# A nanobody against a BLUF domain-containing protein

An aspartate sat on a helix among hydrophobic neighbours, the most distinctive residue of this site on a BLUF domain-containing protein from an unclassified Polynucleobacter.

The target sequence was: MALQTTHPSSGPVGDTELVSLSYVSELKQPLETLELMQLVDLAIARNISLNITGVLSCEGNRFCQIIEGPAAAIETLWSSIKNDQRHYNIFTLGTKKIKQRAFANWSMRLIDSKKMATFNPKLKNGD

The starting nanobody was: DVQLVESGGGLVQPGGSLRLSCAASGRTSRIGYMGWFRQAPGKEREFVVAISRRGVILDAVSLEGRFTISRDNAKNTVYLQINSLRPEDTAVYYCASHDPTGRYTSATSDSFAYWGQGTLVTVSS

Computed backbone of the complex, before any changes:
Amino acid sequence: MALQTTHPSSGPVGDTELVSLSYVSELKQPLETLELMQLVDLAIARNISLNITGVLSCEGNRFCQIIEGPAAAIETLWSSIKNDQRHYNIFTLGTKKIKQRAFANWSMRLIDSKKMATFNPKLKNGD
Amino acid sequence: DVQLVESGGGLVQPGGSLRLSCAASGRTSRIGYMGWFRQAPGKEREFVVAISRRGVILDAVSLEGRFTISRDNAKNTVYLQINSLRPEDTAVYYCASHDPTGRYTSATSDSFAYWGQGTLVTVSS
């Protein structure tokens, strides 16, 4: 990343450009209650520091997140998510540019899977 | 060195509501997640709901949204709003707190380090 660029830039996605990423995955083992609470609680702290917002659902071994934030932060977090050994069969439609956040008030919020499906029906179909 | 004091229990009619409170005091660094268990006569103590300092909430799946927890971190107090009370909700309700230096496992009584004295909720027809 160049330290000092002062002229207009027309790149496809900037470091501060707002993007959204959704994925589904399968947990290798179901999370116990306090494990899930801790996972969400730590995600809130991390997301505050990265200016990320989003929602998460976890029912049985099915795991799903939608995260929004600066493109660079989302890319870094996504790399960490892909390498997390607690889940597999990870499926995403990739990142999308967005004009405004859908979850601006939530650094991370746990929601049920029915509510999650209303935000991203394409991931419900798993293709 | 952590004390939990419940209040708000009592006798209510089916379909009624109650608001339980639990104030925590003492060594606040040992007060992590706070929540509620209940114990009906002749039954084991069962998990109801818990809340983190950041507002993460997990409840027992069978509660069907009738139980609402909130937390006031400035007062170290949690509240449990119980709506549409049924006779099967009759129990002693215990406030409990998870020590953040402990393990993060299932939501059983063994996972919670600190306990209140309990407050009785009776739902009678």
């Amino acid at each position: 990343m160049a330290l000092q660029t002062t002229h207009p830039s027309s790149g496809p996605v900037g470091d501060t450009e707002l993007v959204s990423l959704s994925y589904v995955s399968e947990l290798k083992q179901p999370l116990e209650t306090l494990e899930l609470m801790q996972l969400v609680d730590l995600a809130i702290a991390r997301n505050i520091s990265l200016n990320i917002t989003g929602v998460l659902s976890c029912e049985g071994n099915r795991f799903c997140q939608i995260i929004e934030g600066p493109a660079a932060a989302i890319e870094t977090l996504w790399s960490s998510i892909k390498n997390d050994q607690r889940h597999y069969n990870i499926f995403t439609l990739g990142t999308k540019k967005i004009k405004q956040r859908a979850f601006a008030n939530w650094s991370m919020r746990l929601i049920d899977s029915k509510k999650m499906a209303t935000f991203n029906p394409k991931l419900k179909n798993g293709d | 060195d952590v004390q939990l004091v419940e209040s708000g229990g009592g006798l209510v009619q089916p379909g009624g509501s109650l608001r339980l409170s639990c104030a925590a005091s003492g060594r606040t660094s040992r007060i992590g997640y706070m929540g509620w268990f209940r114990q009906a006569p002749g039954k084991e103590r069962e998990f109801v709901v818990a809340i983190s300092r950041r507002g993460v909430i997990l409840d027992a799946v069978s509660l069907e949204g009738r139980f609402t927890i909130s937390r006031d971190n400035a007062k170290n107090t949690v509240y449990l709003q119980i709506n549409s009370l049924r006779p099967e909700d009759t129990a002693v309700y215990y406030c409990a707190s998870h020590d953040p230096t402990g393990r993060y496992t299932s939501a059983t009584s063994d996972s919670f380090a600190y306990w209140g004295q309990g407050t009785l909720v009776t739902v009678s027809s």

Every structure and outcome here came from predictions of the interface, and none was checked by experiment.

In the starting model, the nanobody's CDR2 loop met that aspartate, Asp41, with a hydrogen bond from Ser52 and a salt bridge from Arg54. Binder Ala50, Val56 and Leu58 surrounded target Met37, while CDR3 gathered around target Leu34. Tyr33, in CDR1, touched both of these hydrophobic residues. This design was the first baseline.

Mutant 1. Together, Met34→Val, Thr105→Gly and Ser111→Asn were predicted to be helpful. Binder position 34 stayed clear of the target, 105 kept its backbone hydrogen bond with target Leu34, and 111 still only grazed that leucine. Binder Tyr33 gained packing against target Gln38, but no one substitution could be credited. All three entered the baseline.

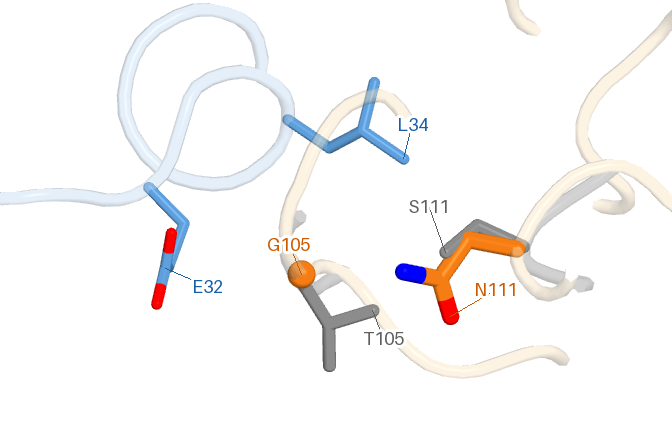
Thr105→Gly and Ser111→Asn near target Glu32 and Leu34, with old side chains in gray, new ones in orange and target residues in blue. Only one of the repeated predictions is pictured each time, with dashes for its possible hydrogen bonds; only those that persist from model to model count as bonds in the text.

Mutant 2. Ser109→Thr, in CDR3, was predicted to be harmless. Neither side chain made lasting contact with the target, so the extra methyl group probably had little to affect. The baseline stayed as it was.

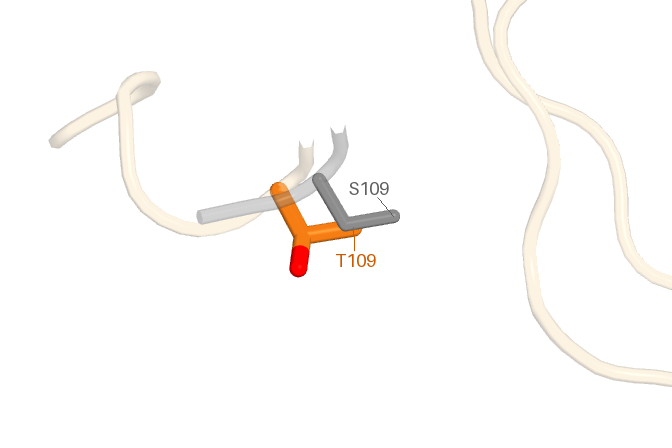
Ser109→Thr, with no target residue near enough to draw.

Mutant 3. Arg54→His, in CDR2, was predicted to be very harmful. The arginine had lain across target Asp41, Ile44 and Ala45. Histidine hydrogen-bonded to Asp41 but missed Ala45, and packing on target Leu34, Leu36 and Met37 thinned. Binder Tyr33 and Tyr104 gained hydrogen bonds too, but these apparently could not make up for the lost packing.

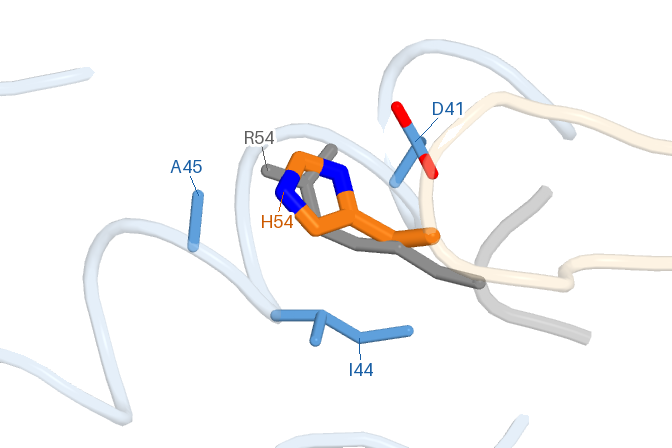
Arg54→His beside target Asp41, Ile44 and Ala45.

Mutant 4. Pairing Ala50→Trp with Arg54→Leu was predicted to be severely harmful, and the nanobody could not be placed reliably. Tryptophan may have crowded target Met37 where alanine had fitted, while leucine offered no charge to complement target Asp41. Either could have been responsible.

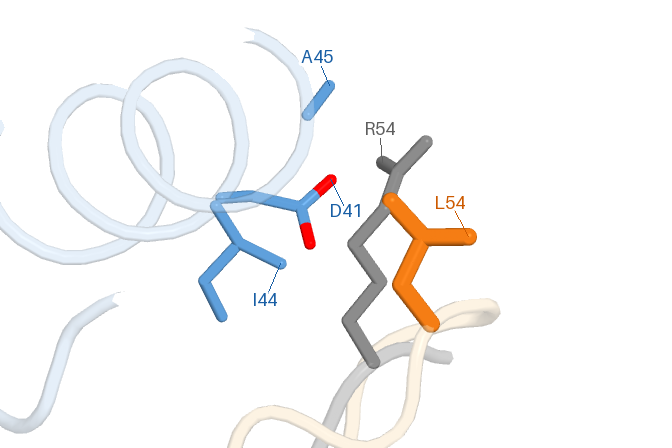
Arg54→Leu with target Asp41, Ile44 and Ala45.

Mutant 5. Arg54→Pro with Val56→Ile came out as very harmful in the prediction, leaving no trustworthy model of the complex. Proline removed the long side chain over the target helix and may have bent CDR2. Isoleucine added bulk where valine had nestled against target Met37, Val40 and Asp41.

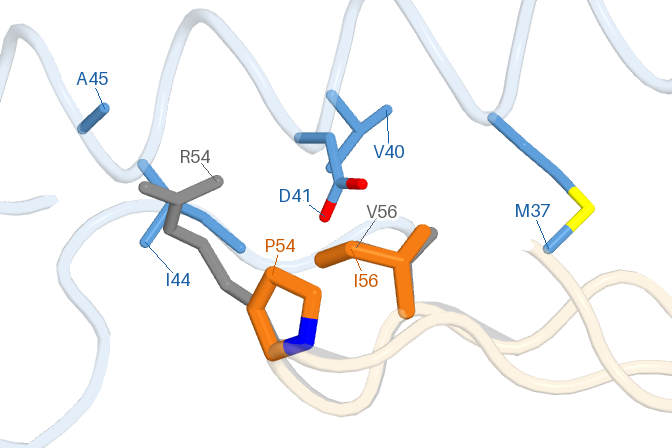
Arg54→Pro and Val56→Ile laid onto the earlier pose, with target Met37, Val40, Asp41, Ile44 and Ala45.

Mutant 6. The combination of Tyr33→Phe, Arg54→Lys and Leu58→Phe was predicted to be harmless. Binder Phe33 kept its packing without the hydrogen bond to the backbone of target Gln38. Lysine still reached target Asp41 and Ile44, and binder Phe58 still covered target Thr33 and Met37. Similar chemistry seemed to suffice despite some lost contacts, but the baseline was not replaced.

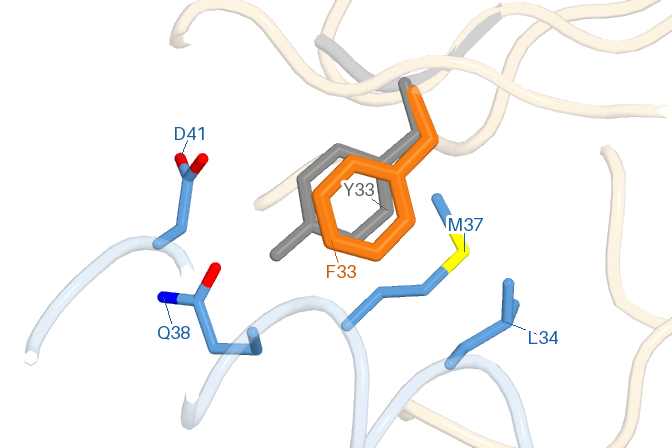
Tyr33→Phe among target Leu34, Met37, Gln38 and Asp41.

Mutant 7. Gly105→Trp was predicted to be highly harmful, and no dependable pose emerged. Both glycine and the original threonine had allowed this stretch of CDR3 to bond backbone to backbone with target Leu34. A large indole ring probably obstructed so close an approach.

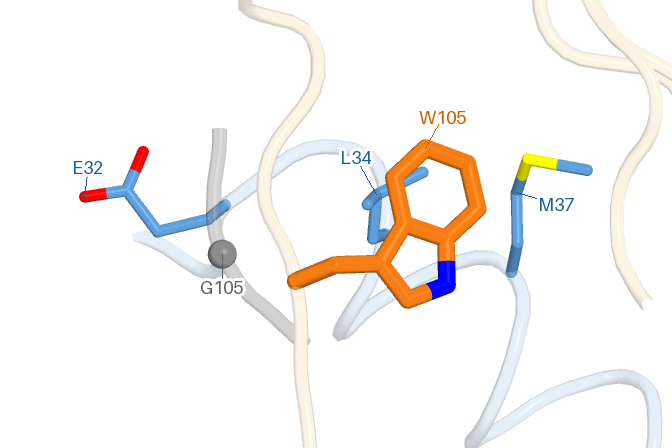
Gly105→Trp laid onto the earlier pose, with target Glu32, Leu34 and Met37.

Mutant 8. For Ser52→Ala, the predicted effect was very harmful. Serine had hydrogen-bonded to target Asp41, and without its hydroxyl the nanobody found no convincing position. Since only an oxygen was removed, that bond looked like an anchor of the interface.

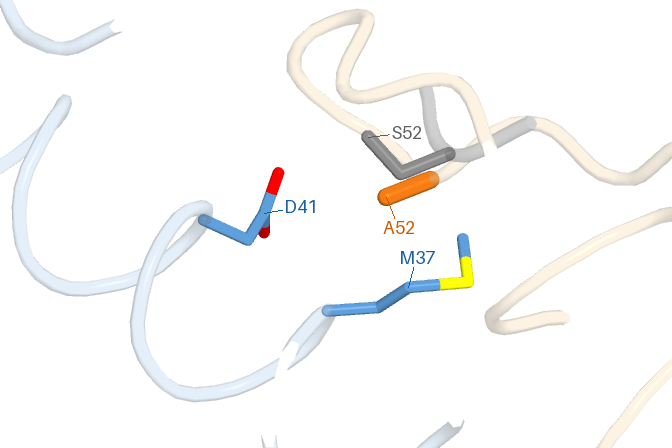
Ser52→Ala beside target Met37 and Asp41.

Mutant 9. Leu58→Glu was predicted to be strongly harmful, with the binding mode left uncertain. Leucine had rested on target Thr33, Leu36, Met37 and Leu110. Burying a carboxylate on that largely nonpolar patch would likely strip away its water with little in return.

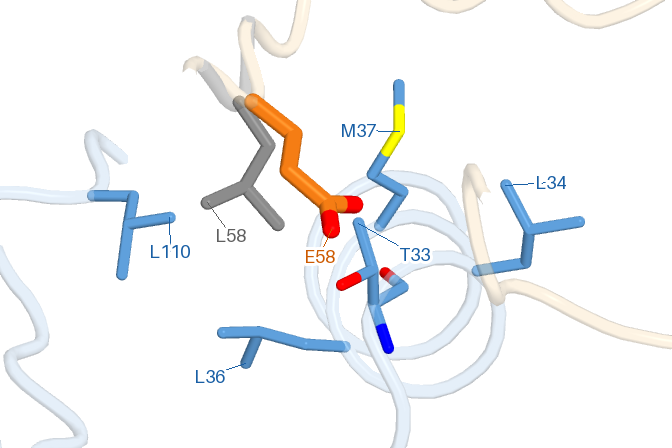
Leu58→Glu laid onto the earlier pose, with target Thr33, Leu34, Leu36, Met37 and Leu110.

Mutant 10. At the base of CDR3, His98→Met was predicted to be very harmful. Histidine had leaned against target Leu34, and methionine gave no reliable complex. The ring's shape, or its support of the loop, may have mattered more than hydrophobicity.

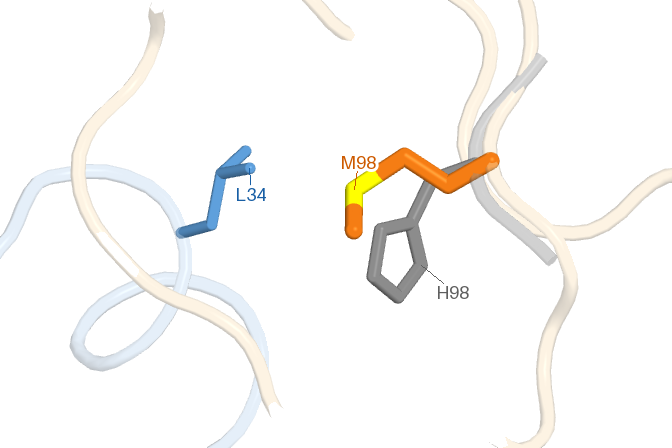
His98→Met next to target Leu34.

Mutant 11. The prediction for Ser106→His was a very harmful one. Serine had only brushed target Glu32, Thr33 and Leu34, whereas histidine packed against Glu32 and hydrogen-bonded to it. The contacts did not explain this result.

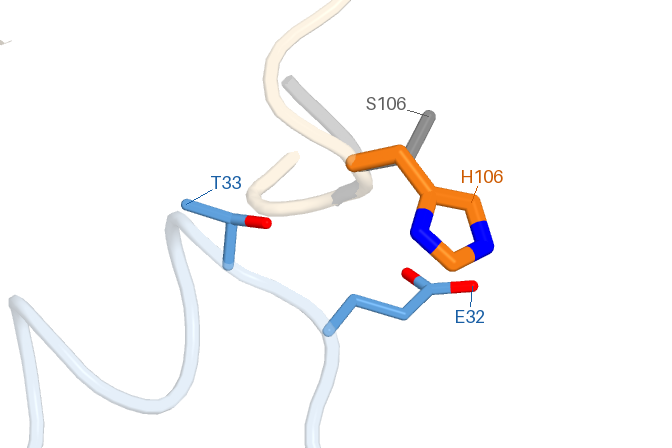
Ser106→His with target Glu32 and Thr33.

Mutant 12. Three CDR3 substitutions, Tyr104→Ser, Ser106→Tyr and Ala107→Thr, were predicted to be severely harmful, and the pose could not be trusted. The tyrosine ring that had covered target Leu34, Glu35 and Gln38 was gone, and new bulk arrived near target Thr33. Lost packing and crowding were both plausible causes.

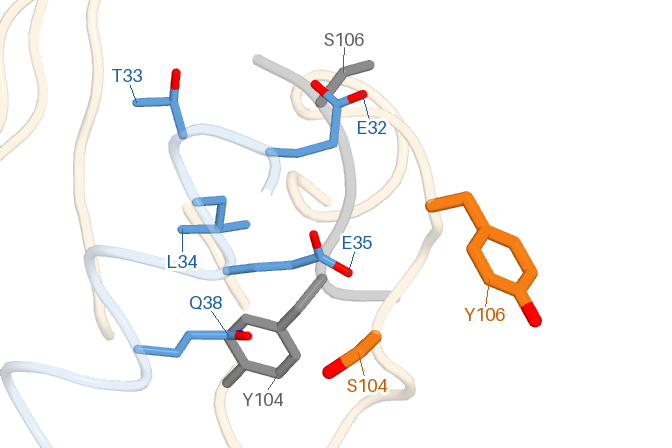
Tyr104→Ser and Ser106→Tyr with target Glu32, Thr33, Leu34, Glu35 and Gln38.

Mutant 13. In CDR1, Ile31→Asp with Tyr33→Ile was predicted to be helpful. Binder position 31, previously out of contact, now grazed target Gln38. Isoleucine gave up the tyrosine's packing and hydrogen bond for light touches on target Leu34 and Gln38, and binder Leu58 left target Leu36. These sparser contacts offered no clear reason for the gain. Both substitutions joined the baseline.

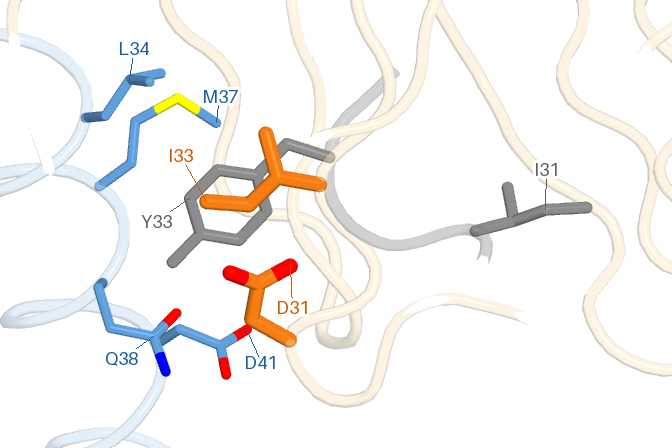
Ile31→Asp and Tyr33→Ile with target Leu34, Met37, Gln38 and Asp41.

Mutant 14. Ser52→Gly, Arg53→Ser and Gly55→Gln were jointly predicted to be harmful. The nanobody shifted, its Gln55 reaching target Ile44 and Ser107 and its Ser53 backbone bonding to target Asp41. However, Asp41 lost both the hydrogen bond from binder Ser52 and the salt bridge from binder Arg54, which probably outweighed the new contacts.

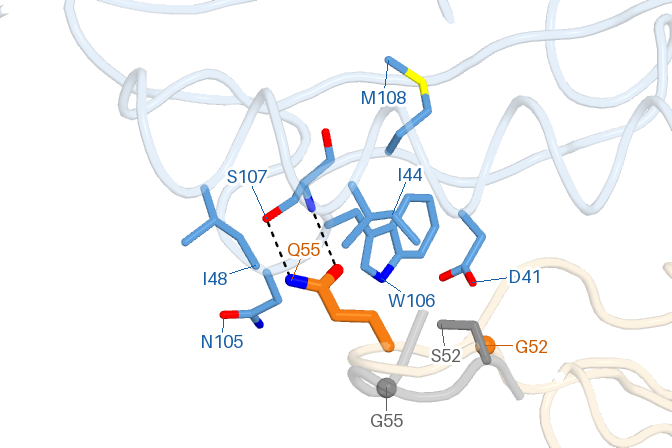
Ser52→Gly and Gly55→Gln, the old binder laid onto the new pose, with target Asp41, Ile44, Ile48, Asn105, Trp106, Ser107 and Met108.

Mutant 15. Ser52→Asn combined with Gly105→Ile was predicted to be very harmful, yielding no credible placement. Asparagine may have missed serine's hydrogen-bond geometry at target Asp41, or isoleucine may have disturbed the backbone bond with target Leu34.

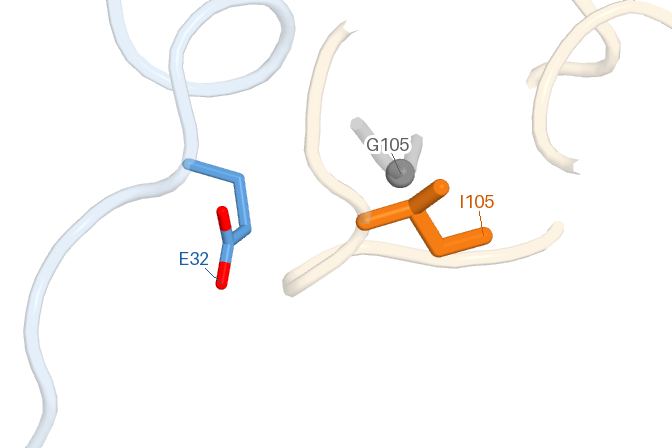
Gly105→Ile near target Glu32.

Mutant 16. Leu58→Ala was predicted to be helpful. Alanine kept the contact with target Met37 and let go of target Thr33 and Leu110. Set beside the phenylalanine and glutamate results, this suggested that the position needed nonpolar character more than bulk, though why smaller was better remained unclear. Ala58 entered the baseline.

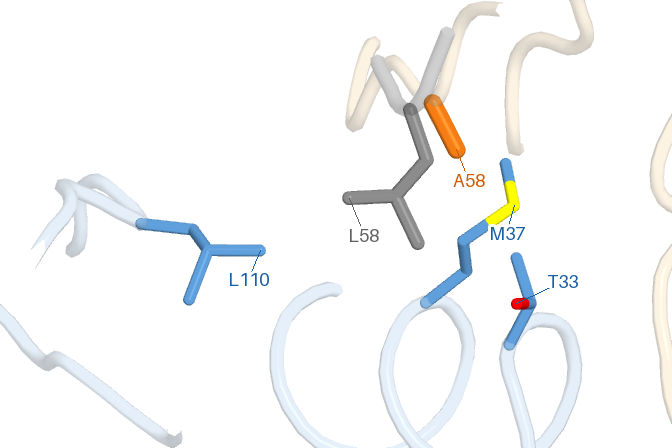
Leu58→Ala with target Thr33, Met37 and Leu110.

Mutant 17. Arg54→Lys with Gly55→Tyr was predicted to be highly harmful. In a shifted pose, the tyrosine lay against target Arg62, and lysine kept none of arginine's contacts with target Asp41, Ile44 and Ala45. Binder Arg103 also lost its salt bridge to target Glu32. Lysine had been tolerated in mutant 6, so the tyrosine or the changed baseline may have made the difference.

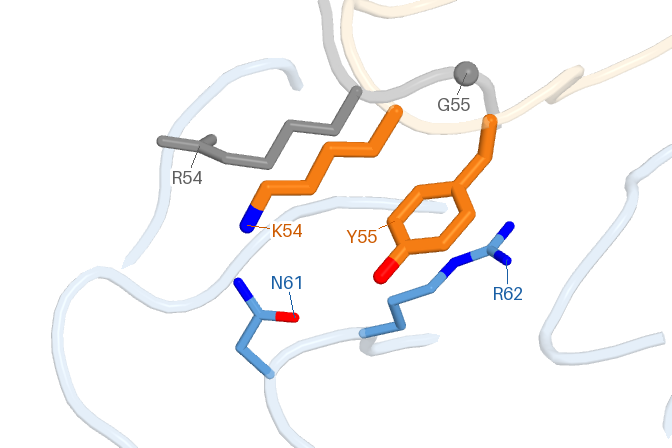
Arg54→Lys and Gly55→Tyr, the old binder laid onto the new pose, with target Asn61 and Arg62.

The best design was mutant 16, carrying Ile31→Asp, Tyr33→Ile, Met34→Val, Leu58→Ala, Thr105→Gly and Ser111→Asn. Its interface was modelled with confidence and predicted to be far better than the starting one.

Its sequence was: DVQLVESGGGLVQPGGSLRLSCAASGRTSRDGIVGWFRQAPGKEREFVVAISRRGVIADAVSLEGRFTISRDNAKNTVYLQINSLRPEDTAVYYCASHDPTGRYGSATSDNFAYWGQGTLVTVSS

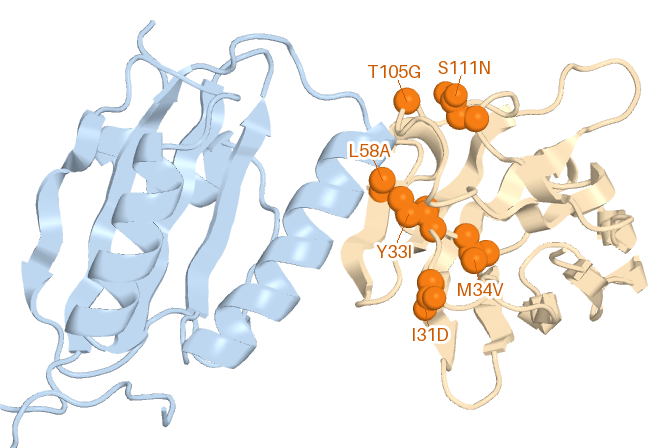
The final complex, with the target in pale blue, the binder in pale orange and side chains that differ from the start as orange spheres.

Overall, the predictions favored a binder that met target Asp41 with a small hydroxyl, Ser52, and a long, positive side chain, Arg54, which also covered target Ile44 and Ala45. Around target Met37 they favored compact nonpolar residues: binder Ala50, Val56 and Ala58. Binder Ile33 spanned target Met37 and Leu34 in the final model, so no aromatic ring seemed necessary there. Target Leu34 was enclosed by the rings of binder His98, Tyr104 and Phe112 and bonded to the backbone of Gly105. At the edge, binder Ala107 met target Thr33, and binder Arg103 paired with target Glu32.

The clearest things to avoid, each predicted from a single binder substitution, were losing the hydroxyl at 52, histidine at 54 or 106, a negative charge at 58, methionine at 98 and a bulky ring at 105. Extra contacts alone were a poor guide, since the predictions sometimes favored a smaller side chain that touched less.